# Designing a nanobody against a DUF397 domain-containing protein

Target, a DUF397 domain-containing protein: MADIPPNLDWVRAAPEDAEGPGPWIEIAFGEGDDGEAPVYIRETNDPDNVVTTNRRKWDAFVLGVQAGEFDHFVEGLEDAENSAP

Starting nanobody, numbered sequentially: QVQLQESGGGLVQSGGSLRLSCAASRNIRAFLAIGWYRQAPGNQRELVASILISGTIYYVDSVKGRFTISRDIAENTVYLQMNSLNPEDTAVYYCKGVLFYGSALAAYWGKGTQVTVSS

Predicted structure:
Amino acid sequence: MADIPPNLDWVRAAPEDAEGPGPWIEIAFGEGDDGEAPVYIRETNDPDNVVTTNRRKWDAFVLGVQAGEFDHFVEGLEDAENSAP
Amino acid sequence: QVQLQESGGGLVQSGGSLRLSCAASRNIRAFLAIGWYRQAPGNQRELVASILISGTIYYVDSVKGRFTISRDIAENTVYLQMNSLNPEDTAVYYCKGVLFYGSALAAYWGKGTQVTVSS
């Protein structure tokens, strides 16, 4: 069972006008700014179940999303698919 | 709905500077990543610079030292300061944001702003 600091600043990575019971994904960053610094992830429907990873792995995941490695999971809106710039 | 709108593009001489703005209709702290892509004619769109939700900043090697990305959370705006521009920087520049909607990933693009660097 990972030790979860009690006073984390959880950020909901969702549009602020999103409605409904969720689940919504929340992310918090622990102490430190190097690659081993912890990153905590939870769903709002089960907030006691926290996944712990680190800054290096989390940032690599996000960069992969930006590079299109997860496009089959991305529901994009808009503007790029319907208009070739 | 999440909307991103770029501004600040234009024509500039080689060696010059431009500052691009990306105004978001949503709180930019919530984005897993928000940043800039560019596409020159005949090329694929490439990531130029981004700010990750962790605070980490990324630049493609060709712009390091010349471009600076920053954000103003109160204004929901991300900036790209482009210095020492050269003709290879000529492209349409797009703002892109990624966040969750529920547990699914969602990506949003602006319409683009043209940057043209003359020799």

All structures and effects on binding described here are a prediction model's presumably reasonable guesses, not measurements.

## CDR3 and the target's nonpolar patch

Q: The binder's Leu105, in CDR3, rests against target Val65 and Val74. What does Leu105→Phe do?

A: Predicted binding is about the same, so the starting design remains the parent, the best design so far. The ring also reaches target Phe61 and Phe73, and its backbone hydrogen-bonds with Phe73 and Glu75. Binder Arg26 loses its salt bridge to target Asp17, which may offset these additions.

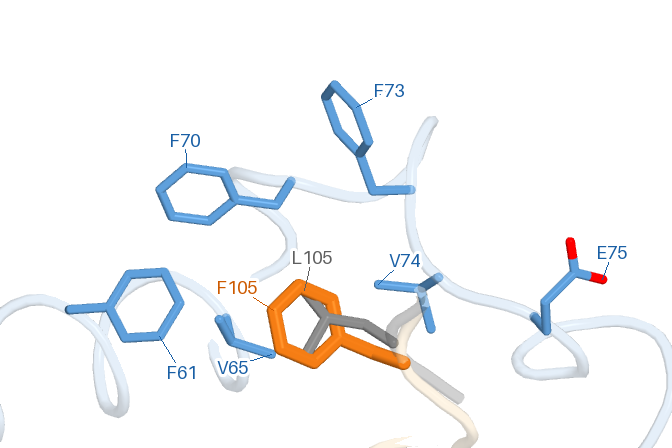
Leu105→Phe, with the old side chain gray, the new one orange, and target residues including Phe61, Val65, Phe73 and Val74 blue. In every panel, a dashed line is a polar contact in that particular model; only those that persist from model to model count as bonds in the text.

## CDR1 and CDR2 along the target helix

Q: Ala33 in CDR1 touches target Gln66, and Tyr58 in CDR2 touches target Leu63. How does Ala33→Tyr + Tyr58→Arg fare?

A: This variant is predicted to bind better and becomes the parent. Tyr33 spans target Val62, Val65 and Gln66, while Arg58 keeps the Leu63 contact. Broader coverage of the helix by the ring is a plausible cause, although the two replacements are not tested separately.

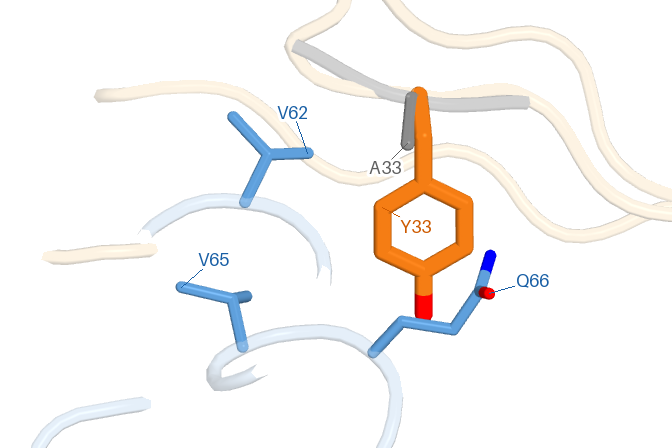
Ala33→Tyr beside target Val62, Val65 and Gln66.

Q: Leu52 in CDR2 lies across target Asp59, Val62 and Leu63. What follows from Leu52→Asn?

A: A large predicted loss follows, and the parent stays. Asn52 hydrogen-bonds to Asp59 and still meets Val62, but leaves Leu63. The new bond probably cannot repay the cost of placing a polar amide on a largely nonpolar surface.

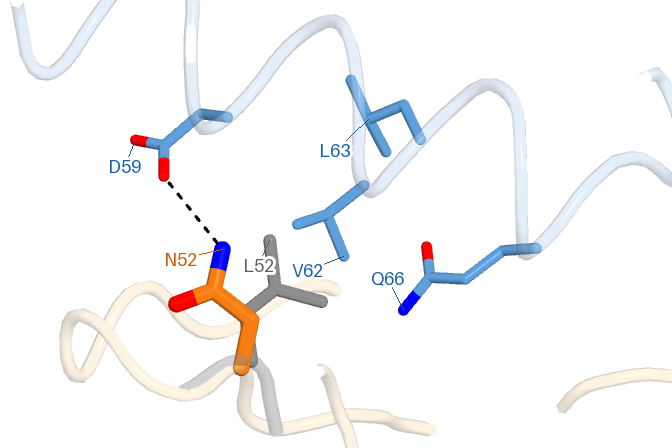
Leu52→Asn with target Asp59, Val62, Leu63 and Gln66.

## CDR3, CDR1 and the target's loops

Q: Binder Arg58 contacts target Leu63. In CDR3, Leu99 lies on target Ala14 and Pro15, and Ala106 grazes Val74. What is the effect of Arg58→Pro + Leu99→Thr + Ala106→Leu?

A: The combination is predicted to improve binding, and all three replacements carry forward. Pro58 stays on Leu63, Leu106 meets target Glu75, and Thr99 hydrogen-bonds to the backbone of target Ala13 and Ala14 while still touching Pro15. Any of the three could be responsible.

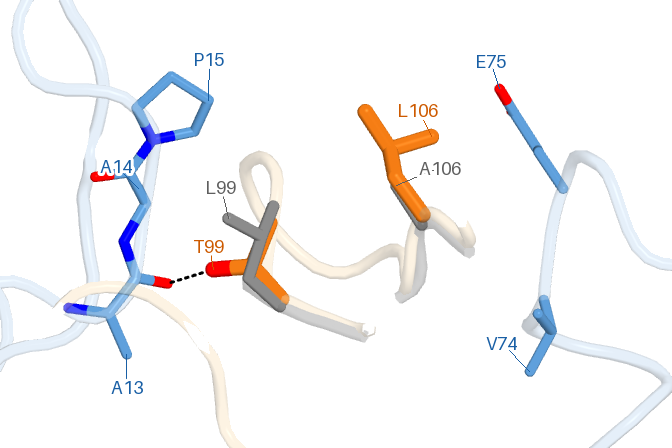
Leu99→Thr + Ala106→Leu near target Ala13, Ala14, Pro15, Val74 and Glu75.

Q: In CDR3, Phe100 touches target Ala13, Ile25 and Phe61, and Leu105 now touches Val65, Phe73 and Val74. How does Phe100→Tyr + Leu105→Met compare with the parent?

A: It is expected to be a weaker binder and is dropped. Tyr100 loses Ile25 and a backbone hydrogen bond with Ala13, while Met105 keeps its backbone bonds but no longer lies against Phe73. An added hydroxyl or a more flexible chain may fit these nonpolar sites less well.

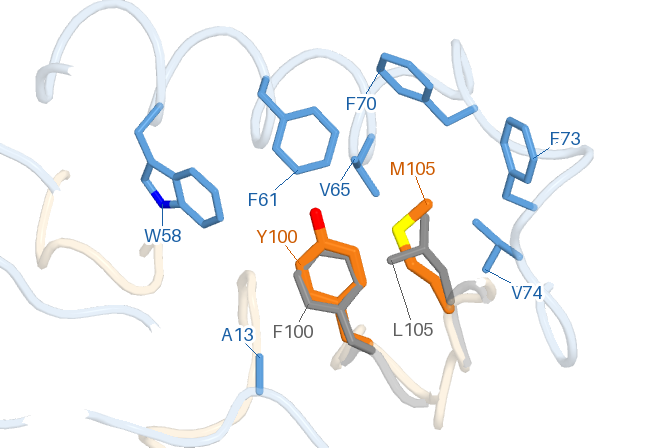
Phe100→Tyr + Leu105→Met among target Ala13, Phe61, Val65, Phe73 and Val74.

Q: In CDR1, Ala30 skims target Arg12, Ala13 and Ala14, and Leu32 leans on target Trp58. What happens with Ala30→Val + Leu32→Asp?

A: The variant is predicted to bind far worse and is discarded. It cannot be placed reliably on the target, so its contacts are unknown. Burying a charge near Trp58 is a likely problem, though the bulkier Val30 could contribute.

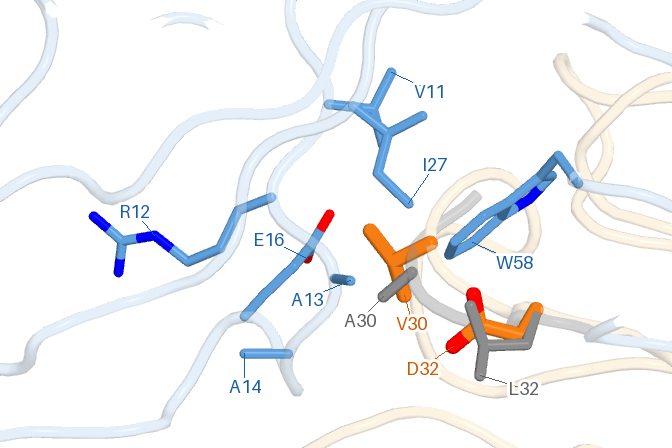
Ala30→Val + Leu32→Asp with target Arg12, Ala13, Ala14 and Trp58.

Q: Arg29 in CDR1 forms a salt bridge with target Asp9 and touches Val11, while binder Thr99 bonds to the backbone of target Ala13 and Ala14. What does Arg29→Lys + Thr99→Leu change?

A: Predicted binding hardly moves, and the parent is kept. Lys29 preserves both of arginine's contacts, and Leu99 gives up the hydrogen bonds to lie on target Ala14 and Pro15. This suggests that those bonds are dispensable.

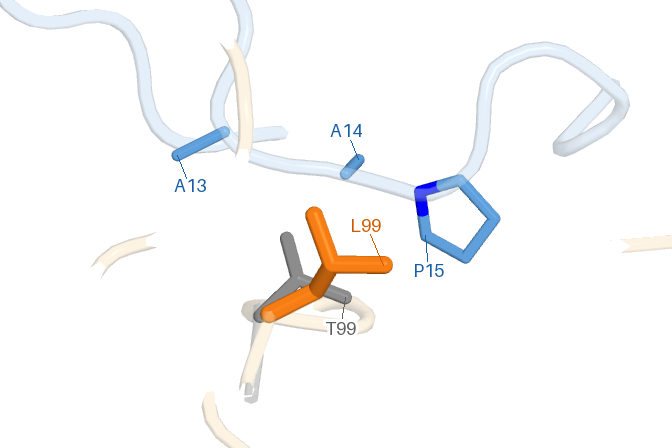
Thr99→Leu beside target Ala13, Ala14 and Pro15.

Q: In CDR3, Ala104 only brushes target Phe73, and Leu106 rests on target Glu75. How does Ala104→Pro + Leu106→Gly turn out?

A: The pair brings a predicted gain and enters the parent. Pro104 lies against target Phe73, Val74 and Glu75, while Gly106 makes little contact and binder Thr99 loses its bonds to the target backbone. Proline may add contact and stiffen the loop, and glycine may ease its turn, but their shares cannot be separated.

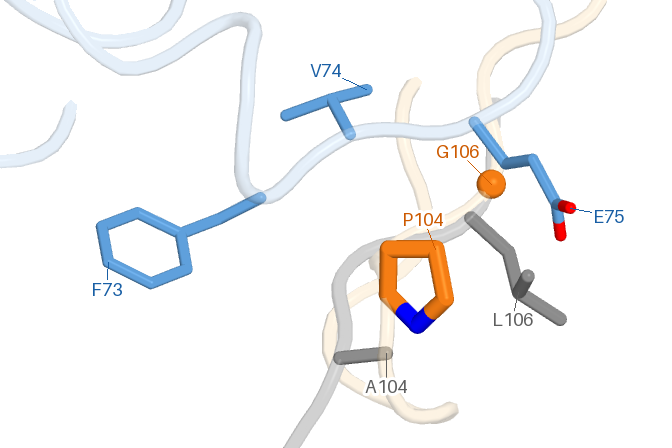
Ala104→Pro + Leu106→Gly along target Phe73, Val74 and Glu75.

## The helix face and the neighbouring strand

Q: Binder Arg26 pairs with target Asp17, Tyr33 covers target Val62, Val65 and Gln66, and Gly55 in CDR2 has no consistent partner. What comes of Arg26→Tyr + Tyr33→Arg + Gly55→Arg?

A: Together they are predicted to impair binding severely, and none is kept. No trustworthy bound arrangement emerges. Putting a charge against two valines seems unfavorable, but the lost salt bridge or the loss of glycine's flexibility could also matter.

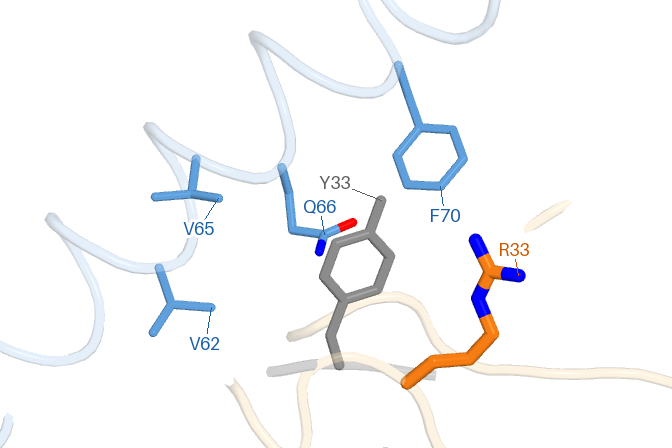
Tyr33→Arg with target Val62, Val65, Gln66 and Phe70.

Q: Ile53 in CDR2 sits against target Phe29 and Trp58. What does Ile53→Met do?

A: Binding is predicted to stay about level, so Ile53 remains. Methionine keeps both aromatic partners and extends to target Val11 and Ile27, while framework Trp109 loses target Ala80. The site appears to accept either nonpolar shape, without rewarding the extra reach.

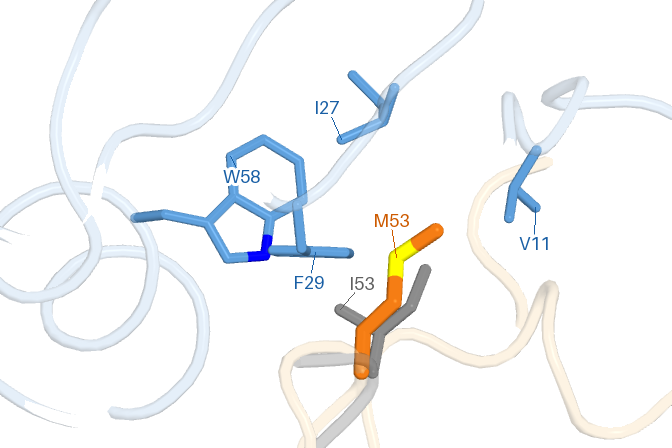
Ile53→Met among target Val11, Ile27, Phe29 and Trp58.

Q: Binder Tyr33 stretches over target Val62, Val65 and Gln66. How does Tyr33→Thr fare on its own?

A: This variant is expected to be a much weaker binder, and tyrosine stays. Thr33 hydrogen-bonds to Gln66 but reaches neither valine, and the nanobody shifts on the target. As a single replacement, it supports the inference that the ring's coverage of those valines matters.

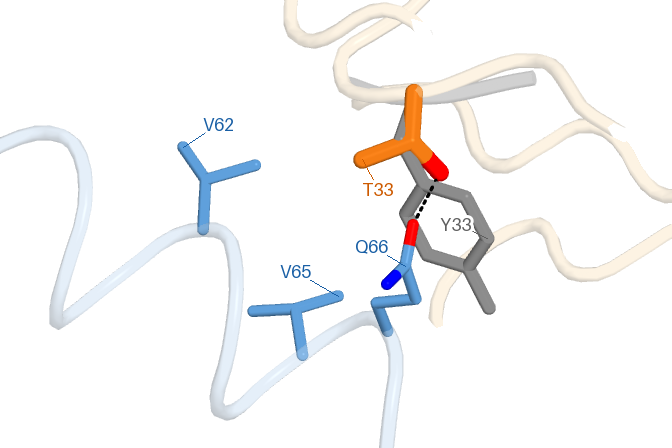
Tyr33→Thr facing target Val62, Val65 and Gln66.

Q: Binder Ala30 lightly touches target Val11, Arg12 and Ala14. In CDR2, Ser50 hydrogen-bonds to target Gln66, and Leu52 covers Asp59, Val62 and Leu63. What about Ala30→Ser + Ser50→Asn + Leu52→Ile?

A: The predicted loss is large, leaving the parent unchanged. Asn50 and Ile52 keep the same partners, and Ser30 has no stable one. However, the binder moves and loses contacts with target Ala13, Glu16 and Glu75. Small changes in shape may disturb distant loops, though the contacts do not identify which replacement does so.

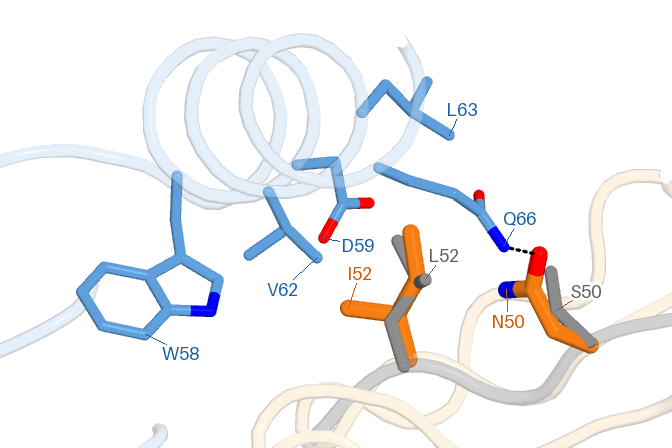
Ser50→Asn + Leu52→Ile against target Asp59, Val62, Leu63 and Gln66.

## The target's acidic loops and the helix valines

Q: Tyr101 in CDR3 lies along target Ala13, Ala14 and Pro15. What is the effect of Tyr101→Glu?

A: The replacement is predicted to improve binding and is carried forward. Glu101 keeps Pro15 and hydrogen-bonds to the backbone of target Glu16, while binder Ser103 gains a bond to target Glu75. These bonds may outweigh both the like charge of nearby target Asp17 and some lost contact with target Ile27 and Trp58.

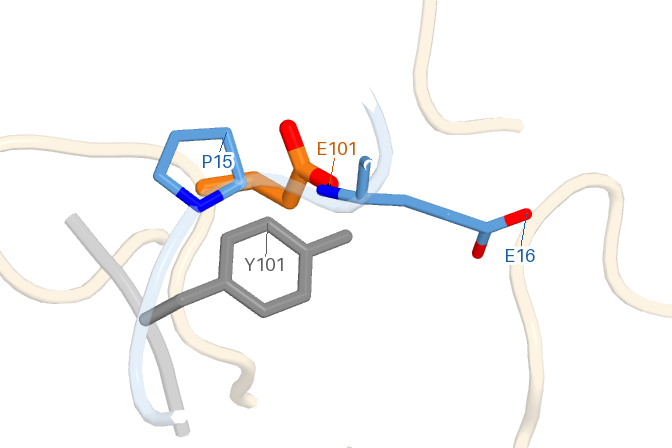
Tyr101→Glu near target Pro15 and Glu16, with the old binder laid onto the new pose.

Q: In CDR3, Gly106 grazes target Val74 and Glu75, and Ala107 touches target Leu77 while pairing its backbone with Glu75. How does Gly106→Val + Ala107→Ser compare?

A: It is predicted to bind much worse and is set aside. Val106 scarcely meets Glu75, and Ser107 keeps the backbone bond but loses Leu77. A branched residue may strain the loop, or serine may suit the nonpolar Leu77 poorly.

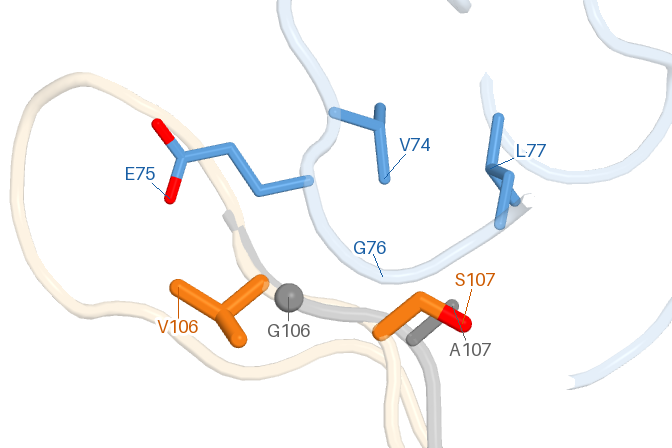
Gly106→Val + Ala107→Ser along target Val74, Glu75, Gly76 and Leu77.

Q: Binder Leu32 now touches target Val62 and Val65. Ser54 in CDR2 meets target Phe29 and hydrogen-bonds with Arg55 and Asp59, while Gly106 skims target Val74 and Glu75. What follows from Leu32→Met + Ser54→Thr + Gly106→Thr?

A: The result is a large predicted loss, so the parent stands. Local contacts survive, and Met32 even adds target Phe61, so they do not explain it. Elsewhere, binder Asn27 and Glu101 lose their hydrogen bonds to target Glu16, perhaps because the new side chains alter how the loops settle.

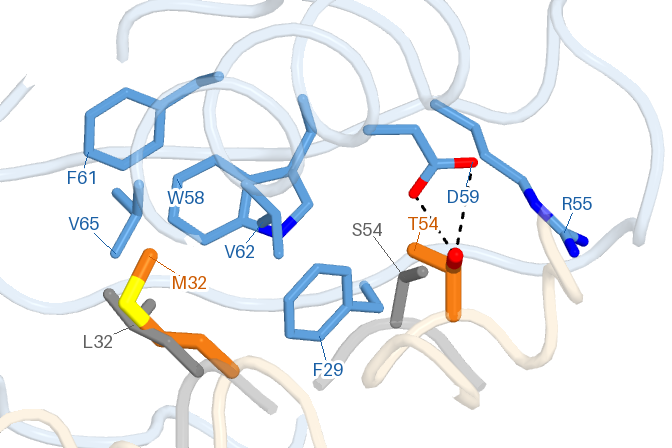
Leu32→Met + Ser54→Thr with target Phe29, Arg55, Asp59, Phe61, Val62 and Val65.

Q: Binder Leu32 rests on target Val62 and Val65, and Leu105 on target Val65 and Val74. What does Leu32→Gly + Leu105→Ile do?

A: The pair is predicted to impair binding greatly and is not adopted. The modelled placement is too uncertain to give contacts. Glycine probably leaves a gap over the valines, and isoleucine's branching could disturb the backbone pairing at position 105.

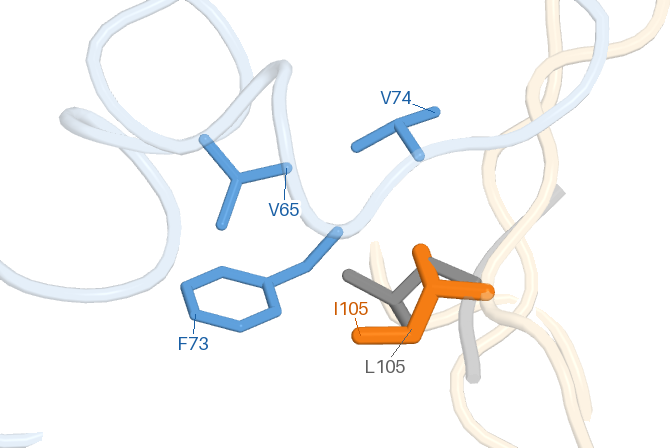
Leu105→Ile near target Val65, Phe73 and Val74, with the variant laid onto the parent's pose.

## The whole interface

The best design carries Ala33→Tyr + Tyr58→Pro + Leu99→Thr + Tyr101→Glu + Ala104→Pro + Ala106→Gly. It is predicted to bind far better than the starting nanobody, and its interface is modelled with confidence.

Its sequence: QVQLQESGGGLVQSGGSLRLSCAASRNIRAFLYIGWYRQAPGNQRELVASILISGTIPYVDSVKGRFTISRDIAENTVYLQMNSLNPEDTAVYYCKGVTFEGSPLGAYWGKGTQVTVSS

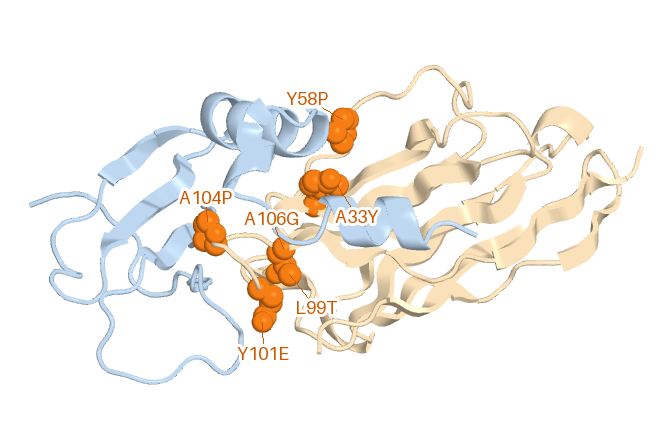
The final complex, with the target pale blue, the binder pale orange and the side chains that differ from the start as orange spheres.

The predictions favor nonpolar coverage of the target helix at Val62, Leu63 and Val65. The clearest evidence is for the binder's aromatic Tyr33 and aliphatic Leu52, since a small polar residue at either position causes a large predicted loss despite a new hydrogen bond. Leu32 also looks worth keeping, although it is only changed in combination. Nearby, position 53 accepts isoleucine or methionine against target Phe29 and Trp58, while the small polar Ser50, Ser54 and Thr56 supply hydrogen bonds to the helix.

In CDR3, the predictions favor Phe100 and Glu101 along the target loop from Ala13 to Glu16. Along target Phe73 to Leu77, they favor Pro104 together with Gly106, leucine or phenylalanine at 105, and alanine at 107, with the backbones of 105 and 107 bonded to the target's.

Variants with several replacements argue more tentatively against charges at binder positions 32 and 33, and against valine or threonine at 106. Extra contacts alone are a poor guide, since larger side chains at 53 and 105 touch more of the target with no predicted gain.